# Substitutions in a nanobody against a FeoA-like domain

The starting design was a 116-residue nanobody (VHH) modelled against a ferrous iron transporter FeoA-like domain-containing protein from Sphingomonadales. All structures and outcomes here are computational predictions, and none has been checked by experiment.

Target sequence: MIHHPSSDISTDTDTLDNLAPLVRAEILSVDWSVLAPDEGKRLRALGLDEGSRVAIAHRGVFFGKDPIALVIGRTVVAIRRGHAKAMRVRII

Starting nanobody: QLQLVESGGGLVQAGGSMRLSCAASGSLINYLVGWHRQAPGKQRELVAAILSGIADYDDSVKGRFTISRDNTKNTVYLQMNSLKVEDTAVYYCARRDVGSYEPDYWGQGTQVTVSS

A model of the two together, with the target as the first chain:
């Protein structure tokens, strides 16, 4: 009974910024009010929205912990860590 | 093989402005593109990078340099304002896969010389 699949419940609702690299997850919700309107439009145009299946390819791709590089289908999307905190995910 | 060709370098007085271009022979979509510079006797250093519309800068150039990208032209730009003598270097454009630690393609570089 060491494998307790119900432990993935605790993972029902974590934020995208805490997702381990290469782990696939589904976006459950996005608090769009945290993002500037132009940023929200950019992310939606790139395929990031509720229901999107994502994985983190890399963190801190430039000069530190920002940005996070996400993979959504065949597209790489950069997102700031602070914006990733506004997105709840479920590991799939 | 992808080719990257920098242009726009030259001589400029301190306080002046200059715009560098990096033209790619193929698509840069989904890749990190960075501008690096190397002054004589110094190590090559990243000064600006762009991925998917997000840009960031080394502290030494923040507020003075702006990186941008035109995906329809496969071209990345570096606008350099308020130039200082210490900005004198060869500037290189480089492409990097986001899962990699190192760039996989480099341009030949363009010289920028800032005179006092």
């Amino acid at each position: 009974m060491i494998h307790h699949p119900s432990s993935d419940i605790s993972t029902d609702t974590d934020t995208l910024d805490n997702l381990a690299p290469l782990v696939r997850a589904e976006i459950l919700s996005v608090d769009w009010s945290v993002l500037a309107p132009d940023e929200g439009k950019r992310l939606r145009a790139l395929g990031l929205d509720e229901g999107s299946r994502v994985a983190i390819a890399h963190r801190g791709v430039f000069f530190g912990k920002d940005p996070i590089a996400l993979v959504i289908g065949r597209t790489v999307v950069a997102i700031r860590r602070g914006h990733a905190k506004a997105m709840r995910v479920r590991i799939i | 093989q992808l080719q990257l060709v920098e242009s726009g370098g030259g001589l400029v007085q301190a306080g002046g402005s200059m715009r560098l271009s990096c033209a790619a022979s193929g698509s840069l979509i989904n890749y990190l593109v960075g501008w690096h510079r190397q002054a004589p006797g110094k190590q090559r250093e990243l000064v600006a990078a762009i991925l998917s519309g997000i840009a960031d800068y080394d502290d030494s150039v923040k507020g003075r340099f702006t990186i941008s990208r035109d995906n329809t032209k496969n071209t990345v730009y570096l606008q350099m304002n308020s130039l200082k003598v210490e900005d004198t270097a060869v500037y290189y454009c480089a492409r990097r896969d986001v899962g990699s630690y190192e760039p996989d393609y480099w341009g030949q570089g363009t010289q920028v010389t800032v005179s006092s």

Numbering runs sequentially along each chain, not by an antibody scheme. The nanobody sat against a target strand, T75 to A78, and a hydrophobic loop carrying V61, F62 and F63. Binder N30 and S52 hydrogen-bonded to backbone along the strand, while binder L32, L46, A49, D56 and D58 surrounded the loop. Binder L51 bridged the two surfaces, with I54 and V98 adding contacts on either side.

## Step 1: S52D/A55T

Both substitutions were in CDR2. S52 hydrogen-bonded to target R42 and the backbone of A78 while resting against V77 and A78. The backbone of binder A55 bonded to target R80.

The pair ranked far lower than the start, and no reliable binding pose emerged. Aspartate near an arginine looks attractive, but a charge pressed against a strand may cost more in lost hydration than it recovers. The threonine may also have contributed.

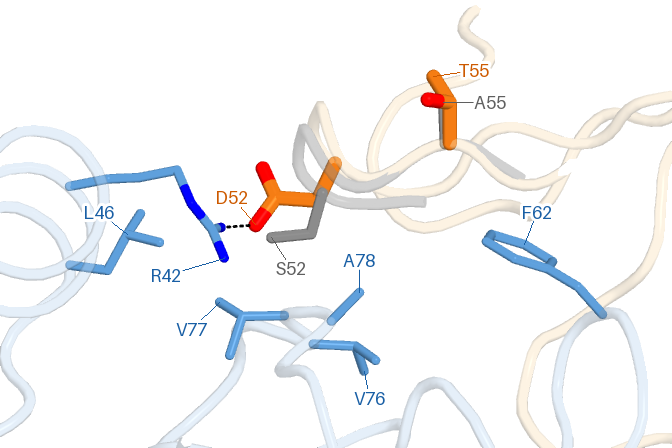
S52D/A55T near target R42, F62 and V76 to A78, with old side chains in gray, new ones in orange and target residues in blue. Throughout, dashed lines are the polar contacts of just the one model drawn; some don't hold up in repeat predictions, and the text doesn't count them.

## Step 2: L51Q

L51 in CDR2 lay among target F62, V76 and A78. Glutamine offered a similar size with a polar tip.

This substitution alone was predicted to impair binding severely. The nanobody could no longer be placed with confidence, probably because an amide finds few hydrogen-bond partners in such a nonpolar patch.

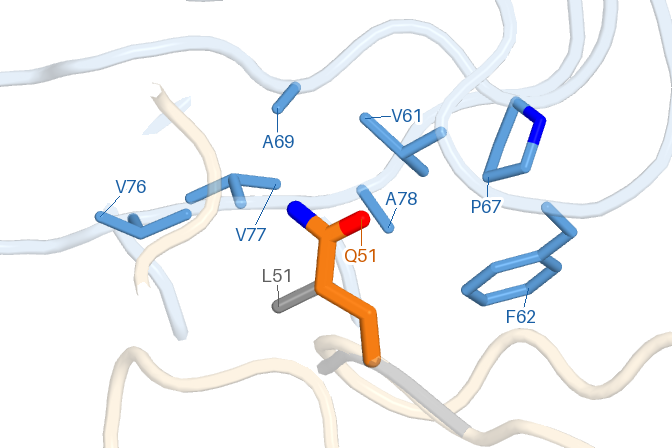
L51Q laid onto the earlier design's pose, among target F62, V76 and A78.

## Step 3: N30D/D58Y

N30 in CDR1 hydrogen-bonded to the backbone of target R74 and V76 and touched T75 and V76. D58 in CDR2 rested on target F63.

The variant was expected to be a much weaker binder, so the start remained the best design so far. There was no dependable pose to inspect. Asparagine can donate hydrogen bonds to backbone carbonyls and aspartate cannot, which is a plausible cause, though the bulky tyrosine is another.

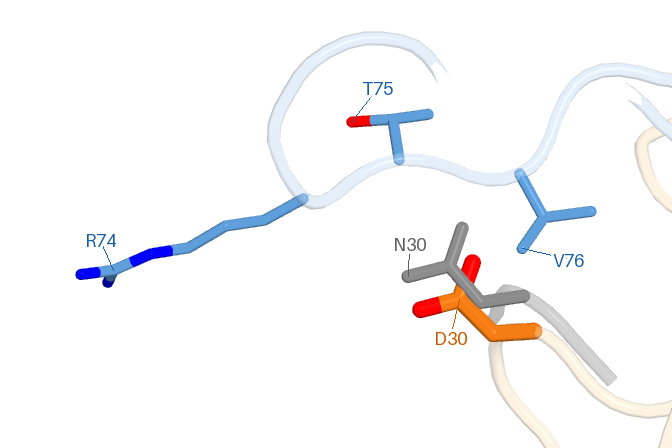
N30D beside target R74, T75 and V76.

## Step 4: G99Y

G99 in CDR3, having no side chain, only grazed target H58.

With tyrosine there, the modelled interface improved, and G99Y was carried forward. The ring lay against target L22 and A57, and binder S52 gained a hydrogen bond to the backbone of target V76. The likely benefit was covering nonpolar surface that glycine had left open.

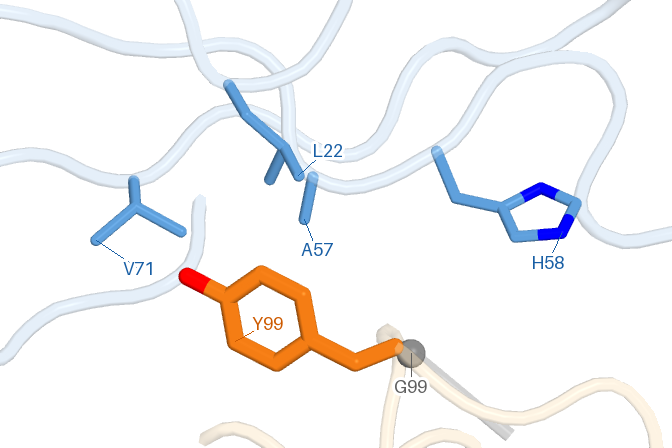
G99Y with target L22, A57, H58 and V71.

## Step 5: I50Y/Y57S

These CDR2 residues were peripheral: I50 made only marginal contact with target F62, and Y57 with F63.

The double substitution ranked higher and became the best design so far, now carrying I50Y/Y57S/G99Y. Neither new side chain engaged the target more than before, so direct contacts do not explain the gain. Elsewhere, binder I54 gained packing against target F62 and R80, and framework D59 formed a salt bridge with target K65. Binder S52 lost one hydrogen bond to R42, A55 lost its bond to R80, and D56 left F63. CDR2 may have settled differently, through either substitution or both.

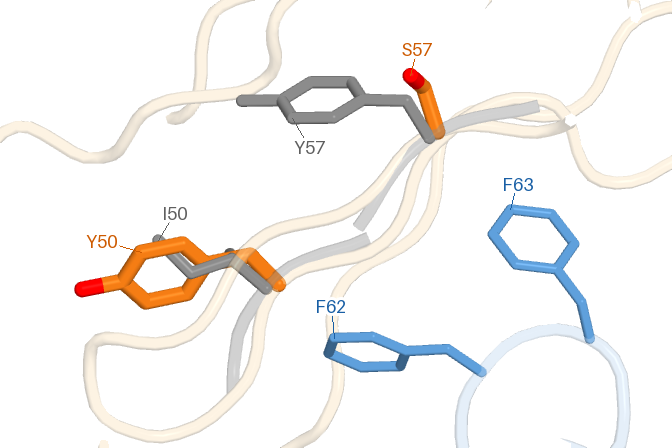
I50Y/Y57S near target F62 and F63.

## Step 6: S52I/A55Q

Binder S52 now bonded to the backbone of target V76 and A78 and, through its own backbone, to R42. A55 only skirted target F62 and R80.

The modelled interface deteriorated sharply. I52 reached target L46 and made a backbone-to-backbone bond with A78, but the bonds to R42 and V76 disappeared, as did binder I54's contact with R42 and the D59 salt bridge. Q55 stayed peripheral, which suggests, without proving, that exchanging the hydroxyl for a branched hydrocarbon was the larger problem.

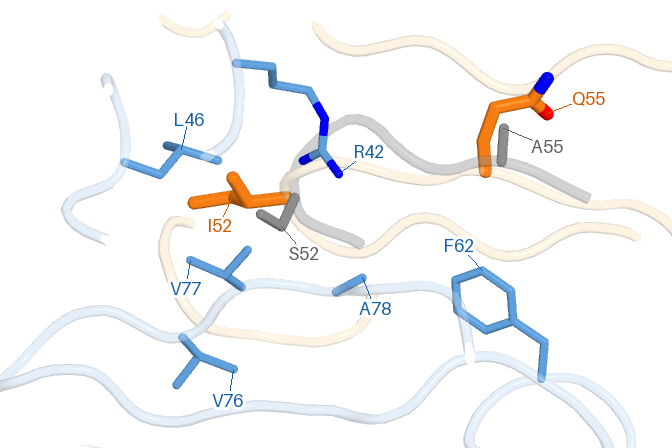
S52I/A55Q with target R42, L46, F62 and V76 to A78.

## Step 7: I54V/Y101T

I54 in CDR2 touched target R42, F62, P67, A78, I79 and R80. Y101 in CDR3 leaned on target H58.

The ranking was essentially unchanged, and the substitutions were not kept. V54 retained only F62 and A78, while T101 still met H58. Apparently the outer contacts of the isoleucine and the full ring of the tyrosine were dispensable, unless opposing effects cancelled.

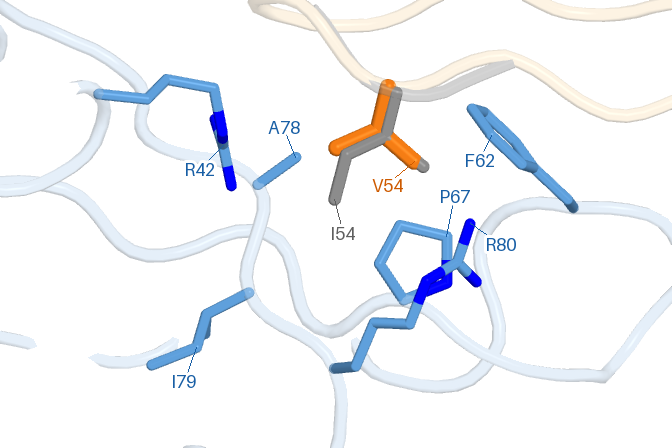
I54V among target R42, F62, P67 and A78 to R80.

## Step 8: S57L/Y99A

Binder S57 lay at the fringe of target F63, whereas Y99 covered target L22, A57 and V71.

Together these changes were expected to hurt. A99 scarcely reached the target, and binder V98 lost target A57, although D56 regained F63. L57 remained as peripheral as the serine. Loss of the aromatic ring is the likelier cause, in line with step 4.

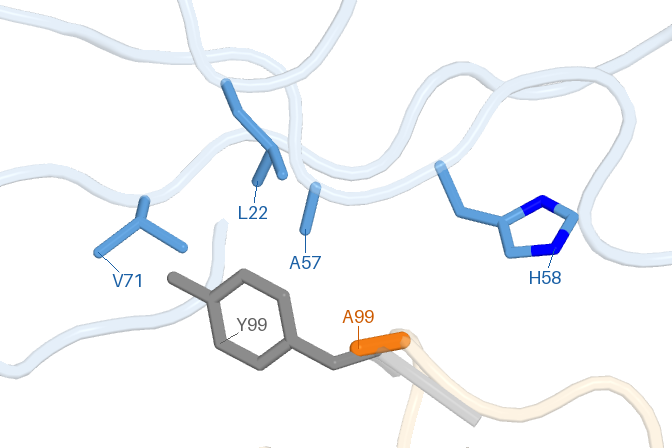
Y99A opposite target L22, A57, H58 and V71.

## Step 9: V98M/Y101H

In CDR3, V98 fitted against target A57, A69 and V76, and Y101 against H58.

This variant ranked below the best design so far. M98 kept A69 and V76 but traded A57 for V61, and H101 largely let go of H58. A compact valine may suit this patch better than a flexible methionine. Alternatively, the H58 contact, which threonine had preserved, may matter.

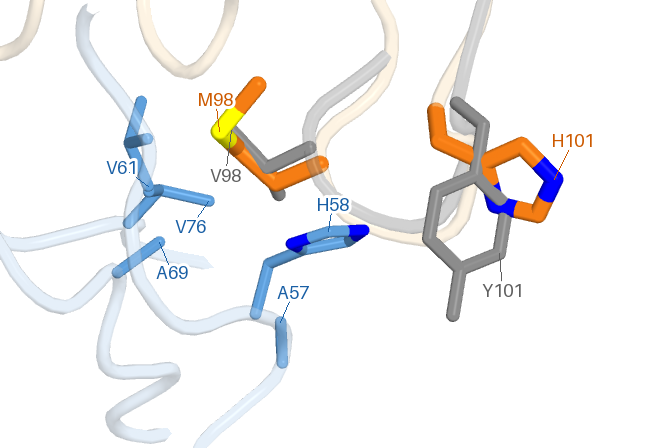
V98M/Y101H with target A57, H58, V61, A69 and V76.

## Step 10: L51M

Binder L51, between target F62, V76 and A78, was exchanged for a longer, unbranched hydrophobic residue.

The methionine variant was expected to be a weaker binder. M51 kept F62 and A78 and added V61 and A69, but lost V76. Touching more residues did not mean fitting better, and leucine's branched shape probably fills the space more snugly. The penalty was milder than with glutamine, consistent with a nonpolar site.

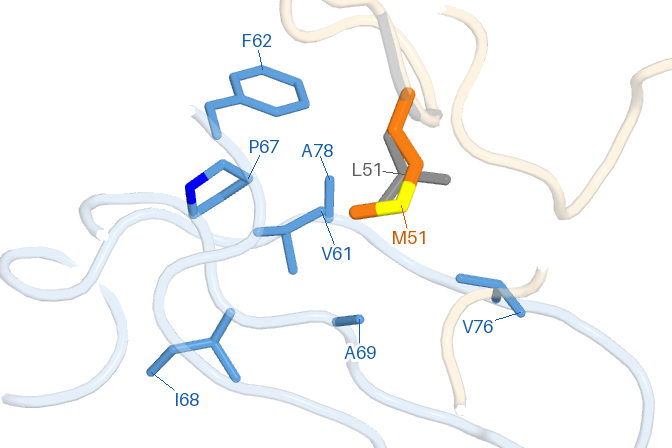
L51M among target V61, F62, A69, V76 and A78.

## Step 11: Y50I/R96Y

This step returned binder position 50, at the edge of target F62, to isoleucine. It also replaced CDR3 R96, which had bonded to the backbone of target V61 in the start but now only brushed H58 and V61.

The combination ranked far lower and gave no trustworthy pose. Such light contacts do not explain so large a drop. Either residue might support the shape of the binding loops, but their effects were not separated.

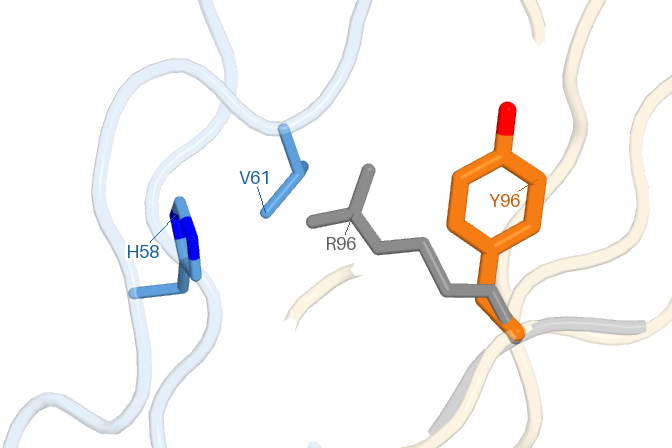
R96Y laid onto the earlier design's pose, near target H58 and V61.

## Step 12: S52D/R96Q

Aspartate again replaced binder S52, with its bonds to target R42, V76 and A78, this time alongside glutamine at the lightly engaged R96.

Binding was predicted to be greatly impaired. D52 did form a salt bridge with target R42 and kept the bond to A78, but lost the one to V76. Binder I54 lost R42, L51 picked up V61, and Q96 made no lasting contact. The new charge pair was not enough, perhaps because a carboxylate fits the strand poorly, or because removing R96 carried its own cost.

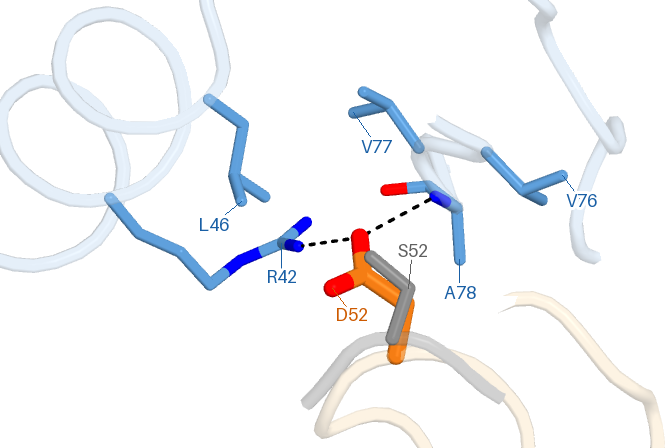
S52D beside target R42, L46 and V76 to A78.

## Step 13: N30Y/Y101R

Binder N30 still held the backbone of target R74 and V76, and Y101 rested on H58.

The modelled interface deteriorated. Y30 lay against T75 and V76 without either hydrogen bond, and R101 hardly met H58. A salt bridge appeared between binder D56 and target R80 but did not compensate. The lost backbone bonds are a reasonable explanation, with the weakened H58 contact possibly adding to it.

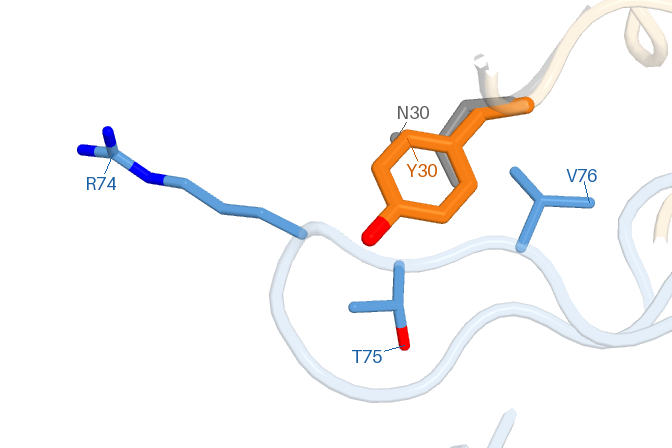
N30Y against target R74, T75 and V76.

## Step 14: A49P/L51Y

Binder A49 and L51 both touched target F62, and L51 also met V76 and A78.

These substitutions were expected to hurt badly, and no convincing complex was obtained. Tyrosine is probably too large and polar for the leucine's place, while proline removes a backbone NH and could distort the start of CDR2. Either might have been sufficient.

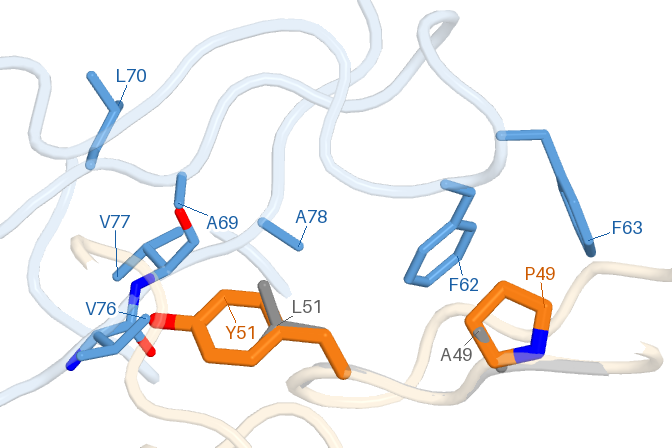
A49P/L51Y laid onto the earlier design's pose, near target F62, F63, A69 and V76 to A78.

## Step 15: S52Q/R96Y

Glutamine replaced binder S52 on the target strand, and tyrosine replaced R96 at the margin of target H58 and V61.

The result ranked lower, though less drastically than the earlier variants at position 52. Q52 kept bonds to R42 and V76 and touched target L46, but lost A78. Y96 had no stable contact. Binder Y101 gained packing and a backbone hydrogen bond at target V61, while I54 lost P67 and V98 lost A57 and A69. A neutral polar side chain may partly stand in for serine. Since a pose survived here, R96Y does not always abolish one.

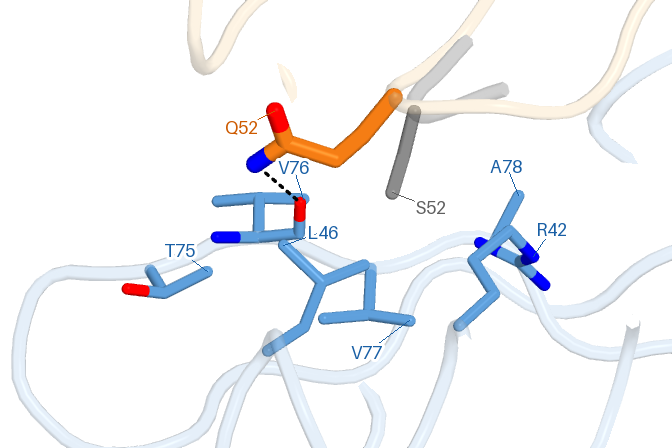
S52Q with target R42, L46 and T75 to A78.

## Step 16: S52D/V98P

This pair changed two binder residues that met target V76: S52, which bonded to its backbone, and V98, which also touched A57 and A69.

A far weaker binder was predicted, with no well-defined pose. Aspartate at 52 had now fared very poorly with three different partners, making it the common suspect, although proline could also have bent CDR3 away from its patch.

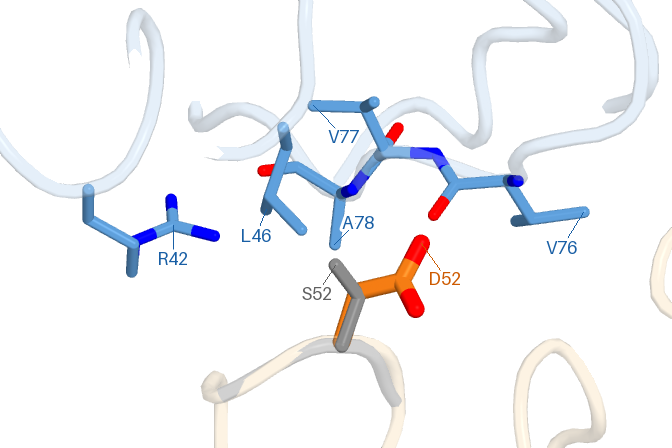
S52D laid onto the earlier design's pose, beside target R42, L46 and V76 to A78.

## Step 17: S52W/D58Y

Large aromatics replaced binder S52, between target R42 and the strand, and D58, next to target F63.

The variant ranked far below the best design so far and could not be placed reliably. Tryptophan probably cannot fit where serine approached the backbone so closely. D58Y never appeared alone, so its share is unknown.

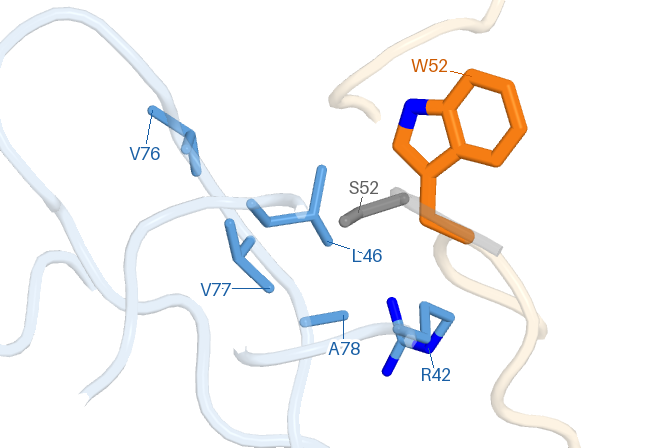
S52W near target R42, L46 and V76 to A78.

## The final design and what the target favors

The best design overall came from step 5 and carried I50Y/Y57S/G99Y. It ranked far higher than the start, and its interface was predicted with moderate confidence.

Final nanobody: QLQLVESGGGLVQAGGSMRLSCAASGSLINYLVGWHRQAPGKQRELVAAYLSGIADSDDSVKGRFTISRDNTKNTVYLQMNSLKVEDTAVYYCARRDVYSYEPDYWGQGTQVTVSS

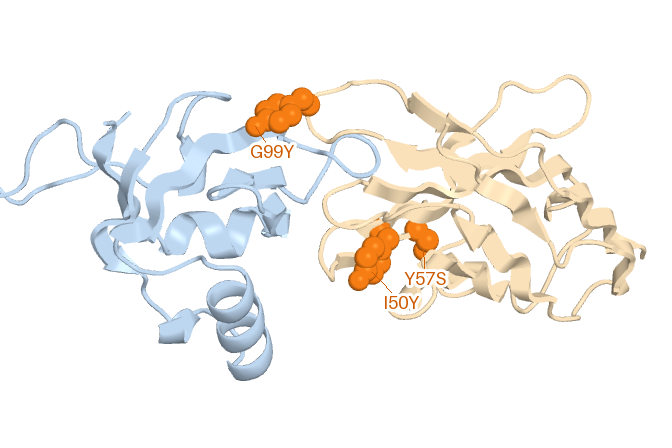
The whole final complex, with the target in pale blue, the binder in pale orange and the side chains of I50Y/Y57S/G99Y as orange spheres.

The predictions favor a binder that meets the target backbone from R74 to A78 with small, neutral hydrogen-bonding residues, namely asparagine at 30 and serine at 52. Every variant that replaced either ranked lower, though always with a second substitution present. Between that strand and target F62, leucine at binder 51 was preferred to methionine and strongly preferred to glutamine. Binder L32, L46 and A49 supplied further nonpolar cover for the V61 to F63 loop.

In CDR3, the predictions favor tyrosine at 99 over target L22, A57 and V71, the one gain traced to a single substitution, and probably a compact valine at 98. Binder Y50 and S57 were favored as a pair despite little direct contact, and valine at 54 with threonine at 101 was tolerated. The models argue against charge or bulk at 30 and 52, polarity at 51 and, less clearly, proline at 49 or 98 and replacement of R96. New salt bridges to target R42 or R80 did not rescue variants that gave up hydrogen bonds to the strand.